Side-chain substitutions in a nanobody modelled against a Nostoc terminase domain

The target is a terminase ATPase subunit N-terminal domain-containing protein from Nostoc.

Target sequence: MKCPNCEATKISKNGHRRGKQSYICRHCGRQFLESYNTLGYRDSIKKYCLELYFKGMSFRAIERAIGVNHNTVINWVKQTTDYY

Starting nanobody, numbered sequentially along the chain: QVQLVESGGGLVQAGGSLRLACIASGRTFGIIVMAWFRQAPGKEREFVAAISWRIPLKYYGESVKGRFTISRDNAKNTVYLQMNRLKPEDTAVYFCAARGIDEDEEDGDNGLMFWGQGTQVTVSS

Structure prediction before any mutation:
């Protein structure tokens, strides 16, 4: 399980809200519920942008097609390919 | 500044195999993806396969998935394309491409992309 705000794995249980387990990220302090699905959406968009880049699209073309800022896509490519 | 030289093309019968190689030389700093594209006469250039430079993330075009394998030898600055179960429709000029990030480029939609001169692959029936 990863924090939906910072992707850290240091997650603690934080009681229940309306019968659902609540969590708190010990890295950034974000609180969230067990059914929160934001990480799935971001990961799916990231994977698609990476695929488009590998297939030859420019960062700005990806921004025009998908709506993700081209600098964000640049950083995703750098991170995923171990550019640094 | 990067030079790409393809080799391994030729004539092969349908069902056969070929292995293409692309040797990168010159300034390879900043290259993050190596790729193969192909172009048949009268057709637009088609993506074939790509591999990232440091971590081997691989992507394939739908028409070649399961038949072609991209790989790399970073010690030799070389990327390979193993082509199996070749079909007449695989006949094309195959181009090696290398891609990096140009953080200073403000107006390019292509990014930082370098191309080899291509190698002919002909698959006879």
């Amino acid at each position: 399980m990863k924090c939906p705000n910072c992707e850290a794995t240091k997650i603690s249980k934080n009681g229940h809200r309306r019968g659902k387990q609540s969590y708190i990220c010990r890295h950034c302090g974000r609180q969230f519920l067990e059914s929160y699905n934001t990480l799935g959406y971001r990961d799916s968009i990231k994977k698609y942008c990476l695929e488009l880049y590998f297939k030859g699209m420019s960062f700005r073309a990806i921004e025009r097609a998908i709506g993700v800022n081209h600098n964000t896509v640049i950083n995703w490519v750098k991170q995923t390919t171990d550019y640094y | 500044q990067v030079q790409l030289v393809e080799s391994g093309g030729g004539l092969v019968q349908a069902g056969g195999s070929l292995r293409l190689a692309c040797i990168a030389s010159g300034r390879t700093f900043g290259i993050i993806v190596m790729a193969w594209f192909r172009q048949a006469p009268g057709k637009e250039r088609e993506f074939v396969a790509a591999i990232s430079w440091r971590i081997p993330l691989k992507y394939y075009g739908e028409s070649v998935k399961g038949r072609f394998t991209i790989s790399r030898d970073n010690a030799k600055n070389t990327v390979y394309l193993q082509m199996n179960r070749l079909k007449p429709e695989d006949t094309a000029v195959y181009f090696c491409a290398a891609r990096g990030i140009d953080e200073d480029e403000e107006d390019g939609d292509n990014g930082l992309m370098f191309w080899g001169q291509g190698t002919q692959v002909t698959v006879s029936s």

All structures and outcomes here are computational predictions, not laboratory measurements.

Where arginine stands in place of Gly30, in CDR1, the nanobody's predicted affinity climbs. Glycine only grazes target Tyr83, and arginine extends this light contact to Tyr84. Elsewhere, binder Asp109 gains a hydrogen bond to the backbone of target Phe59. The longer reach may help, although such light contacts explain little. This variant becomes the parent sequence.

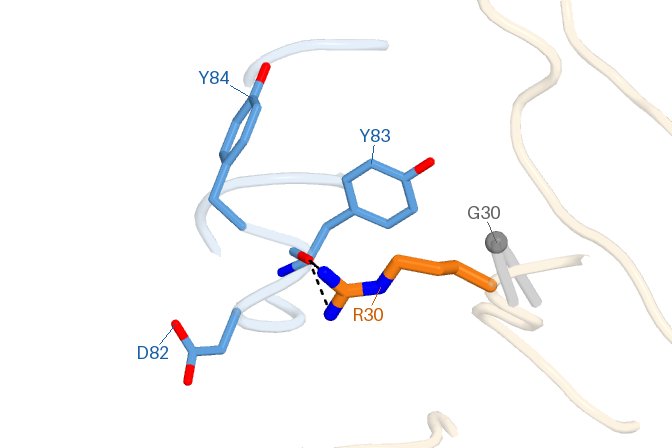
Arginine in place of Gly30 near target Tyr83 and Tyr84, with the old side chain gray, the new one orange and target residues blue. Here and below, any dashes link polar atoms that lie close in one sampled model; the text follows the consensus of the predictions, so the two can differ.

The predicted affinity conferred by proline in place of Ile101, in CDR3, trails far behind that of the parent sequence. Isoleucine lies against target Phe59 and Lys78, whereas the variant has no dependable bound structure. Proline's ring restricts the backbone and removes its amide hydrogen, so it may distort the loop as well as fill the site poorly. Isoleucine stays.

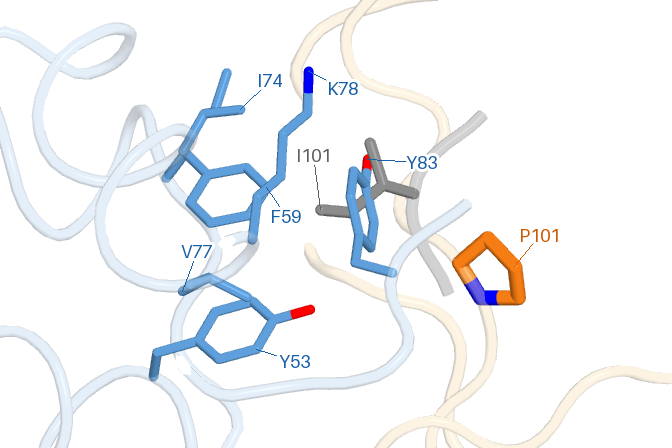
Proline in place of Ile101, with target Phe59 and Lys78.

Methionine in place of Ile101 is predicted to impair binding. It keeps the contacts with target Phe59 and Lys78 and also reaches Ile74, Val77 and Tyr83, but binder Asp109 loses hydrogen bonds to target Ser58 and the backbones of Phe59 and Arg60. Touching more residues need not mean fitting better: the compact, branched isoleucine may seat the loop more favorably, and it is retained.

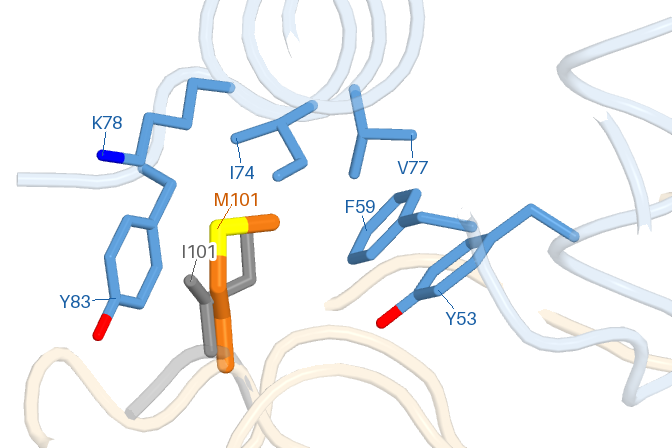
Methionine in place of Ile101, among target Phe59, Ile74, Val77, Lys78 and Tyr83.

With glutamine in place of Arg54, in CDR2, the modelled complex binds far less tightly than that of the parent sequence. Arginine forms a salt bridge with target Asp82 and a hydrogen bond to its backbone. Glutamine can donate hydrogen bonds but is shorter and uncharged, and the variant cannot be placed reliably on the target. The lost charge is a plausible cause, and the substitution is discarded.

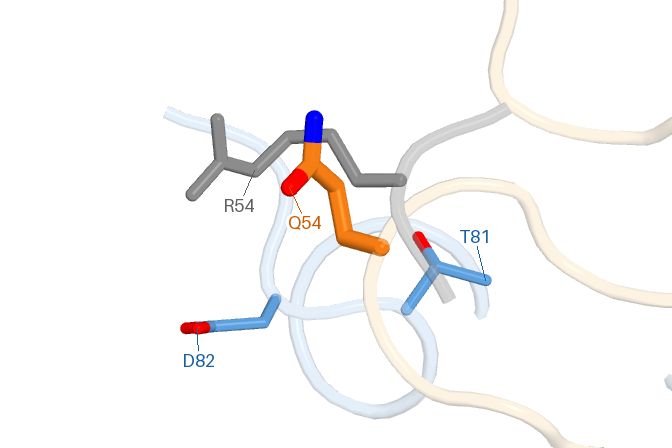
Glutamine in place of Arg54, near target Thr81 and Asp82.

Where serine is put in place of Tyr59, in CDR2, predicted affinity falls steeply. The tyrosine rests against Glu51 and Phe54 on a target helix, and with serine no convincing binding mode emerges. Serine offers a hydroxyl but no ring, which suggests that this site needs the broad surface of tyrosine. The parent sequence is unchanged.

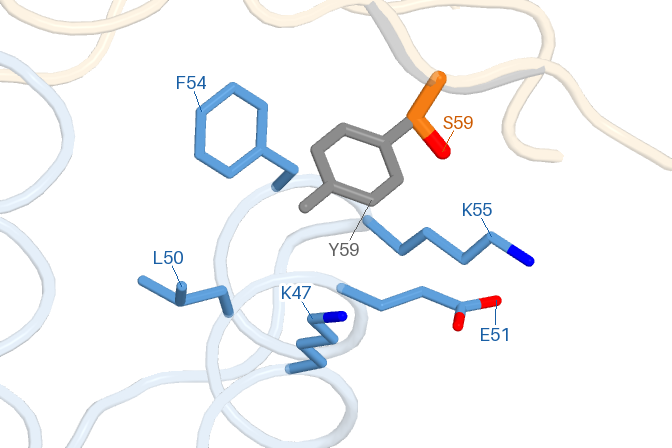
Serine in place of Tyr59, laid onto the earlier design's pose beside target Glu51 and Phe54.

The computed affinity conferred by glycine in place of Pro56, together with glutamate in place of Gly108, is far below that of the parent sequence. Pro56 in CDR2 has no lasting target contact, and Gly108 in CDR3 only brushes target Arg60. The variant's placement is uncertain. Both substitutions alter backbone freedom and might disturb loop shape, but their effects cannot be separated. Neither is kept.

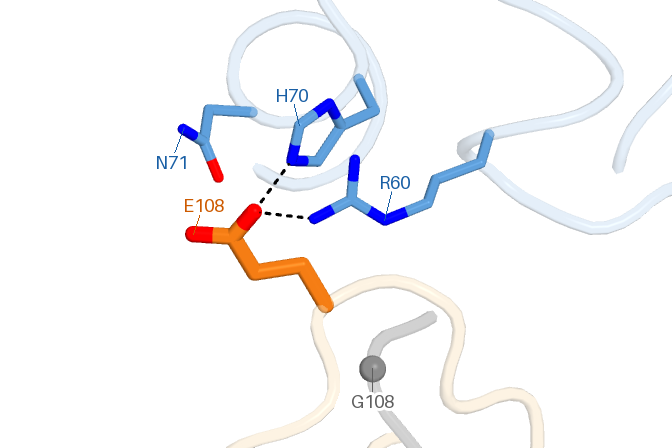
Glutamate in place of Gly108, with target Arg60, His70 and Asn71.

Valine in place of Leu57, combined with tryptophan in place of Tyr59, is expected to impair binding severely. Both original CDR2 residues lean on target Phe54, with the leucine also meeting Thr80 and the tyrosine Glu51. The variant yields no trustworthy complex. Shrinking one side chain while enlarging its neighbor may spoil their joint fit, though this pairing cannot show which is responsible. Both are dropped.

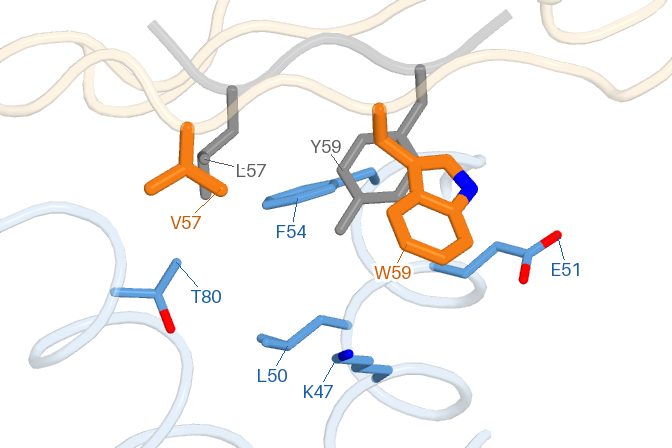
Valine in place of Leu57 and tryptophan in place of Tyr59, near target Glu51, Phe54 and Thr80.

With methionine in place of Arg99, in CDR3, the complex is predicted to bind much less tightly than the parent complex. Arginine hydrogen-bonds to the backbones of target Tyr53 and Met57 while lying against Tyr53 and Gly56. Methionine has much of its length but no side-chain hydrogen-bond donor, and the variant finds no well-defined position. Arginine probably serves as a polar anchor, and it remains.

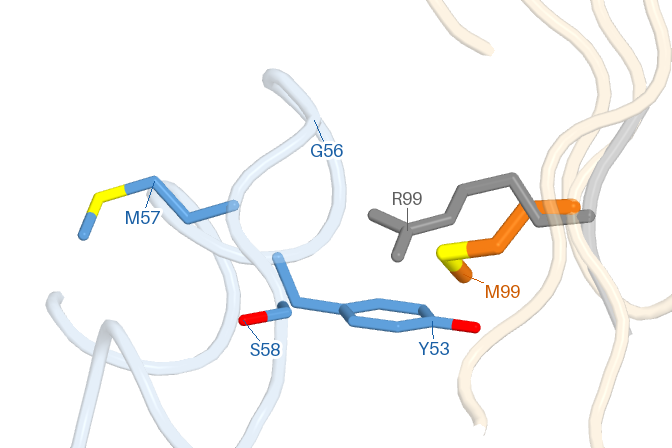
Methionine in place of Arg99, laid onto the earlier design's pose beside target Tyr53, Gly56 and Met57.

Where glutamate is introduced in place of Tyr59, predicted affinity declines. It still contacts target Glu51 and Phe54, but brings a negative charge close to that of Glu51. Binder Asp107 gains a backbone hydrogen bond to target His70, while binder Asp109 loses its bond to target Phe59. Repulsion and the missing ring probably both cost something, although glutamate's greater length may explain why it fares less badly than serine. Tyrosine is retained.

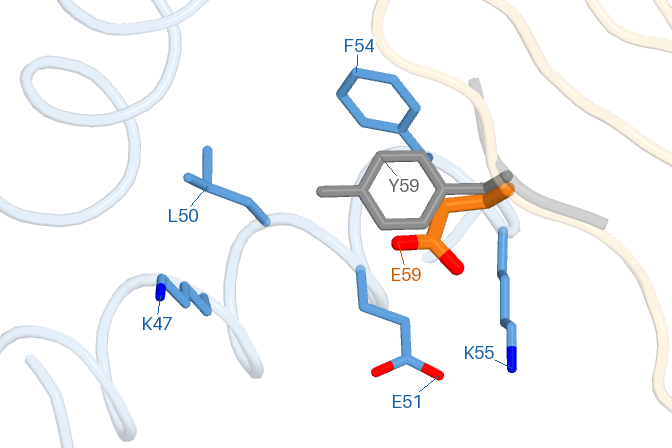
Glutamate in place of Tyr59, beside target Glu51 and Phe54.

The predicted affinity conferred by alanine in place of Ser52, together with glycine in place of Ile55, exceeds that of the parent sequence. In CDR2, serine touches target Phe54 and Thr81, whereas alanine touches only Phe54. Glycine gives up isoleucine's contact with target Asp82. Binder Arg54 also loses its salt bridge and hydrogen bond to Asp82, and binder Asp109 its bond to target Phe59. These losses do not explain the gain. A nonpolar methyl may suit the phenyl ring, or glycine may relax the loop, but neither can be credited alone. Both enter the parent sequence.

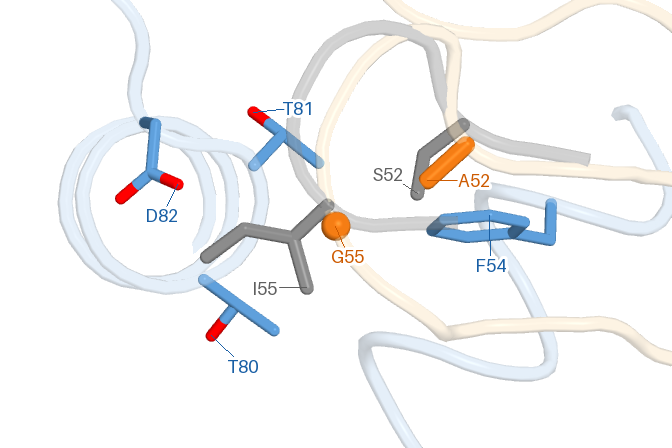
Alanine in place of Ser52 and glycine in place of Ile55, with target Phe54, Thr81 and Asp82.

Aspartate in place of Glu106, in CDR3, probably makes little difference to predicted binding. Both side chains are acidic and make only glancing contact with target Arg60, so shortening this one appears to matter little. The parent sequence keeps glutamate.

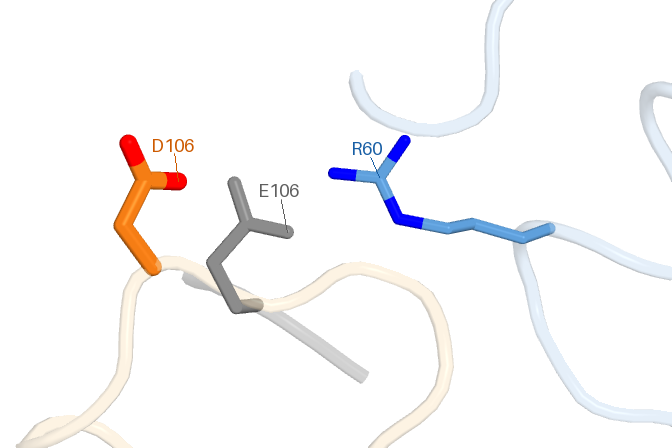
Aspartate in place of Glu106, near target Arg60.

With isoleucine in place of Tyr59 and isoleucine in place of Glu103, the modelled complex binds far less tightly than the parent complex. The tyrosine covers target Glu51 and Phe54, and the CDR3 glutamate hydrogen-bonds to target Tyr83. No credible bound arrangement is found for the variant. Losing the ring fits the earlier results at binder position 59, but losing the hydrogen bond may also contribute. Neither substitution is adopted.

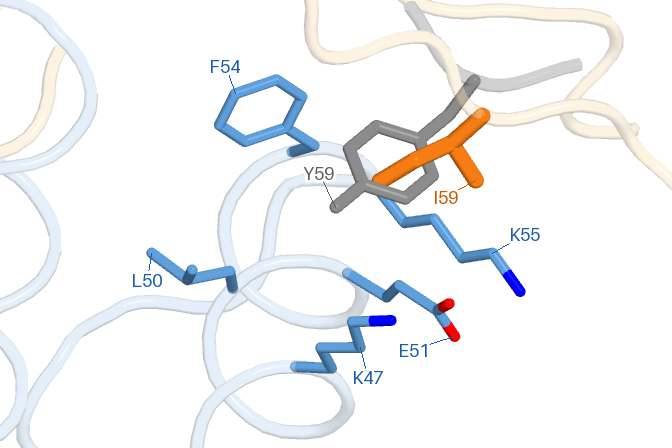
Isoleucine in place of Tyr59, beside target Glu51 and Phe54.

Where phenylalanine stands in place of Leu112, in CDR3, predicted affinity rises. Leucine makes no persistent target contact, but the larger ring reaches target Phe54 and Gly56. Glycine, lacking a side chain, leaves backbone exposed for a flat ring to lie against. CDR1 contacts change too: binder Arg30 settles against target Tyr83 and hydrogen-bonds to its backbone, while binder Ile32 trades target Tyr53 for Thr81. The added aromatic packing probably drives the gain, and this variant becomes the parent sequence.

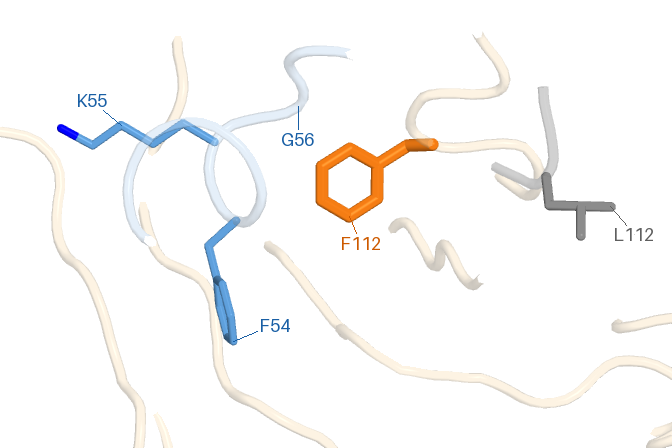
Phenylalanine in place of Leu112 beside target Phe54 and Gly56, with the old binder laid onto the new pose.

The computed affinity conferred by lysine in place of Arg54 roughly equals that of the parent sequence. Either side chain rests against target Asp82 and supplies a positive charge. Binder Asp109 gains contact with target Phe59 and hydrogen bonds to the backbones of Phe59 and Arg60, without evident benefit. Charge seems to matter more than arginine's particular shape. Arginine stays.

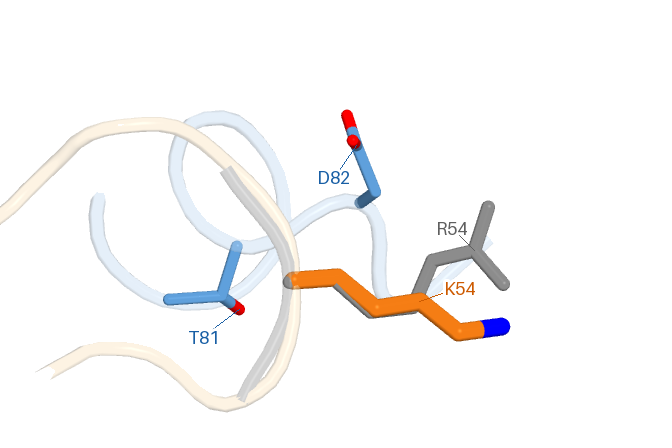
Lysine in place of Arg54, near target Thr81 and Asp82.

Valine in place of Phe112 is expected to weaken binding. The contacts from this position to target Phe54 and Gly56 disappear, as do those of binder Arg30 with target Tyr83. Binder Ile32 returns from target Thr81 to Tyr53, and binder Asn110 meets target Phe59. This near reversal of phenylalanine's effects suggests that valine, like leucine, is too short. Phenylalanine is kept.

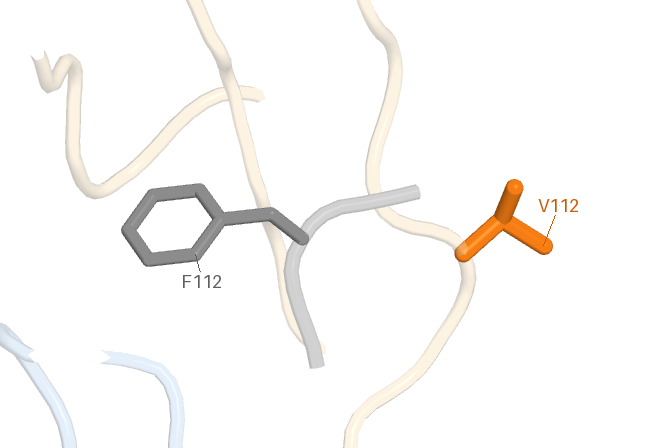
Valine in place of Phe112, with the old binder laid onto the new pose and no target residue close enough to be drawn.

With leucine in place of Arg54, the complex is predicted to bind less tightly than the parent complex. Arginine lies against target Asp82, whereas leucine only skims Thr81 and Asp82. Binder Leu57 gains contact with target Thr80, but binder Arg30 loses its hold on target Tyr83. Taken with glutamine and lysine, this suggests that a long, positive side chain helps here even without a salt bridge. Arginine is retained.

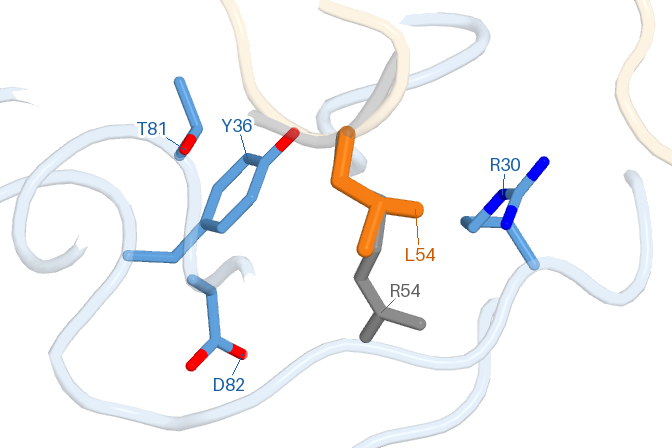
Leucine in place of Arg54 near target Thr81 and Asp82, with the old binder laid onto the new pose.

Where valine alone is put in place of Leu57, predicted affinity is essentially preserved. Valine keeps the contact with target Phe54 and adds Thr80, while binder Ile101 gains target Tyr83. Either aliphatic residue seems adequate. This points toward tryptophan as the cause of the earlier paired loss, although the parent sequence has since changed. Leucine stays.

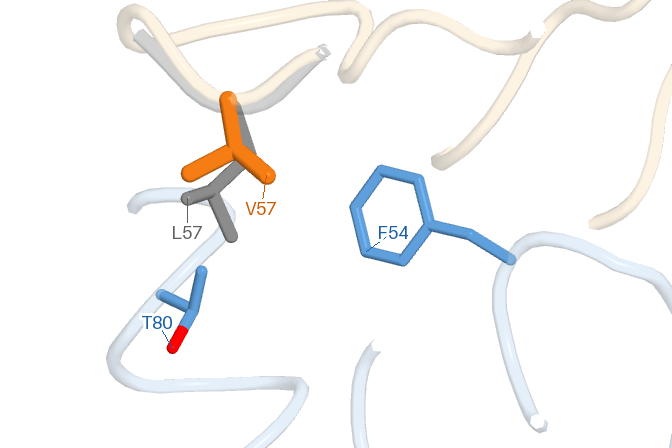
Valine in place of Leu57 beside target Phe54 and Thr80, with the old binder laid onto the new pose.

The best design carries arginine in place of Gly30, alanine in place of Ser52, glycine in place of Ile55 and phenylalanine in place of Leu112. It is predicted to bind far better than the starting nanobody, with moderate confidence in the modelled interface.

Final sequence: QVQLVESGGGLVQAGGSLRLACIASGRTFRIIVMAWFRQAPGKEREFVAAIAWRGPLKYYGESVKGRFTISRDNAKNTVYLQMNRLKPEDTAVYFCAARGIDEDEEDGDNGFMFWGQGTQVTVSS

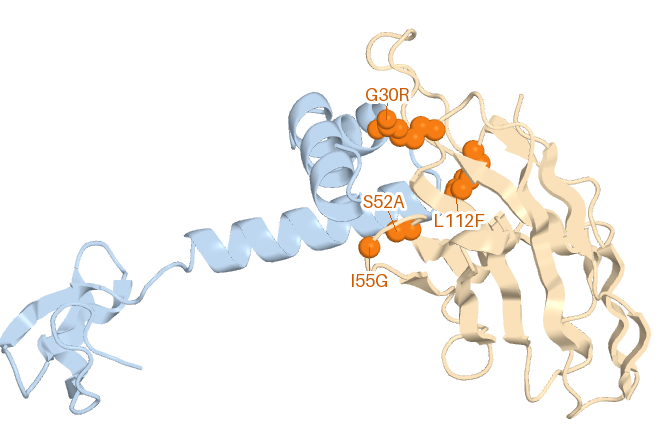
The whole final complex, with the target pale blue, the binder pale orange and side chains that differ from the start as orange spheres.

The predictions favor a binder that surrounds target Phe54 with nonpolar and aromatic surface. Binder Val33, Ala50, Ala52, Leu57, Tyr59 and Phe112 provide it, with tyrosine preferred at 59, a ring long enough to reach the target at 112, and leucine or valine at 57. Around this patch, they favor binder Arg99 bonding to the backbones of target Tyr53 and Met57, binder Ile101 against target Phe59 and Lys78, arginine or lysine at binder position 54 beside target Asp82, and binder Arg30 at target Tyr83. Small residues at binder positions 52 and 55 are supported only as a pair.

The predictions disfavor a small or acidic residue at binder position 59, a neutral one at 54, methionine at 99, proline or methionine at 101, and a short aliphatic one at 112. They do not consistently reward additional contacts, so these count for less than chemistry and shape suited to each site.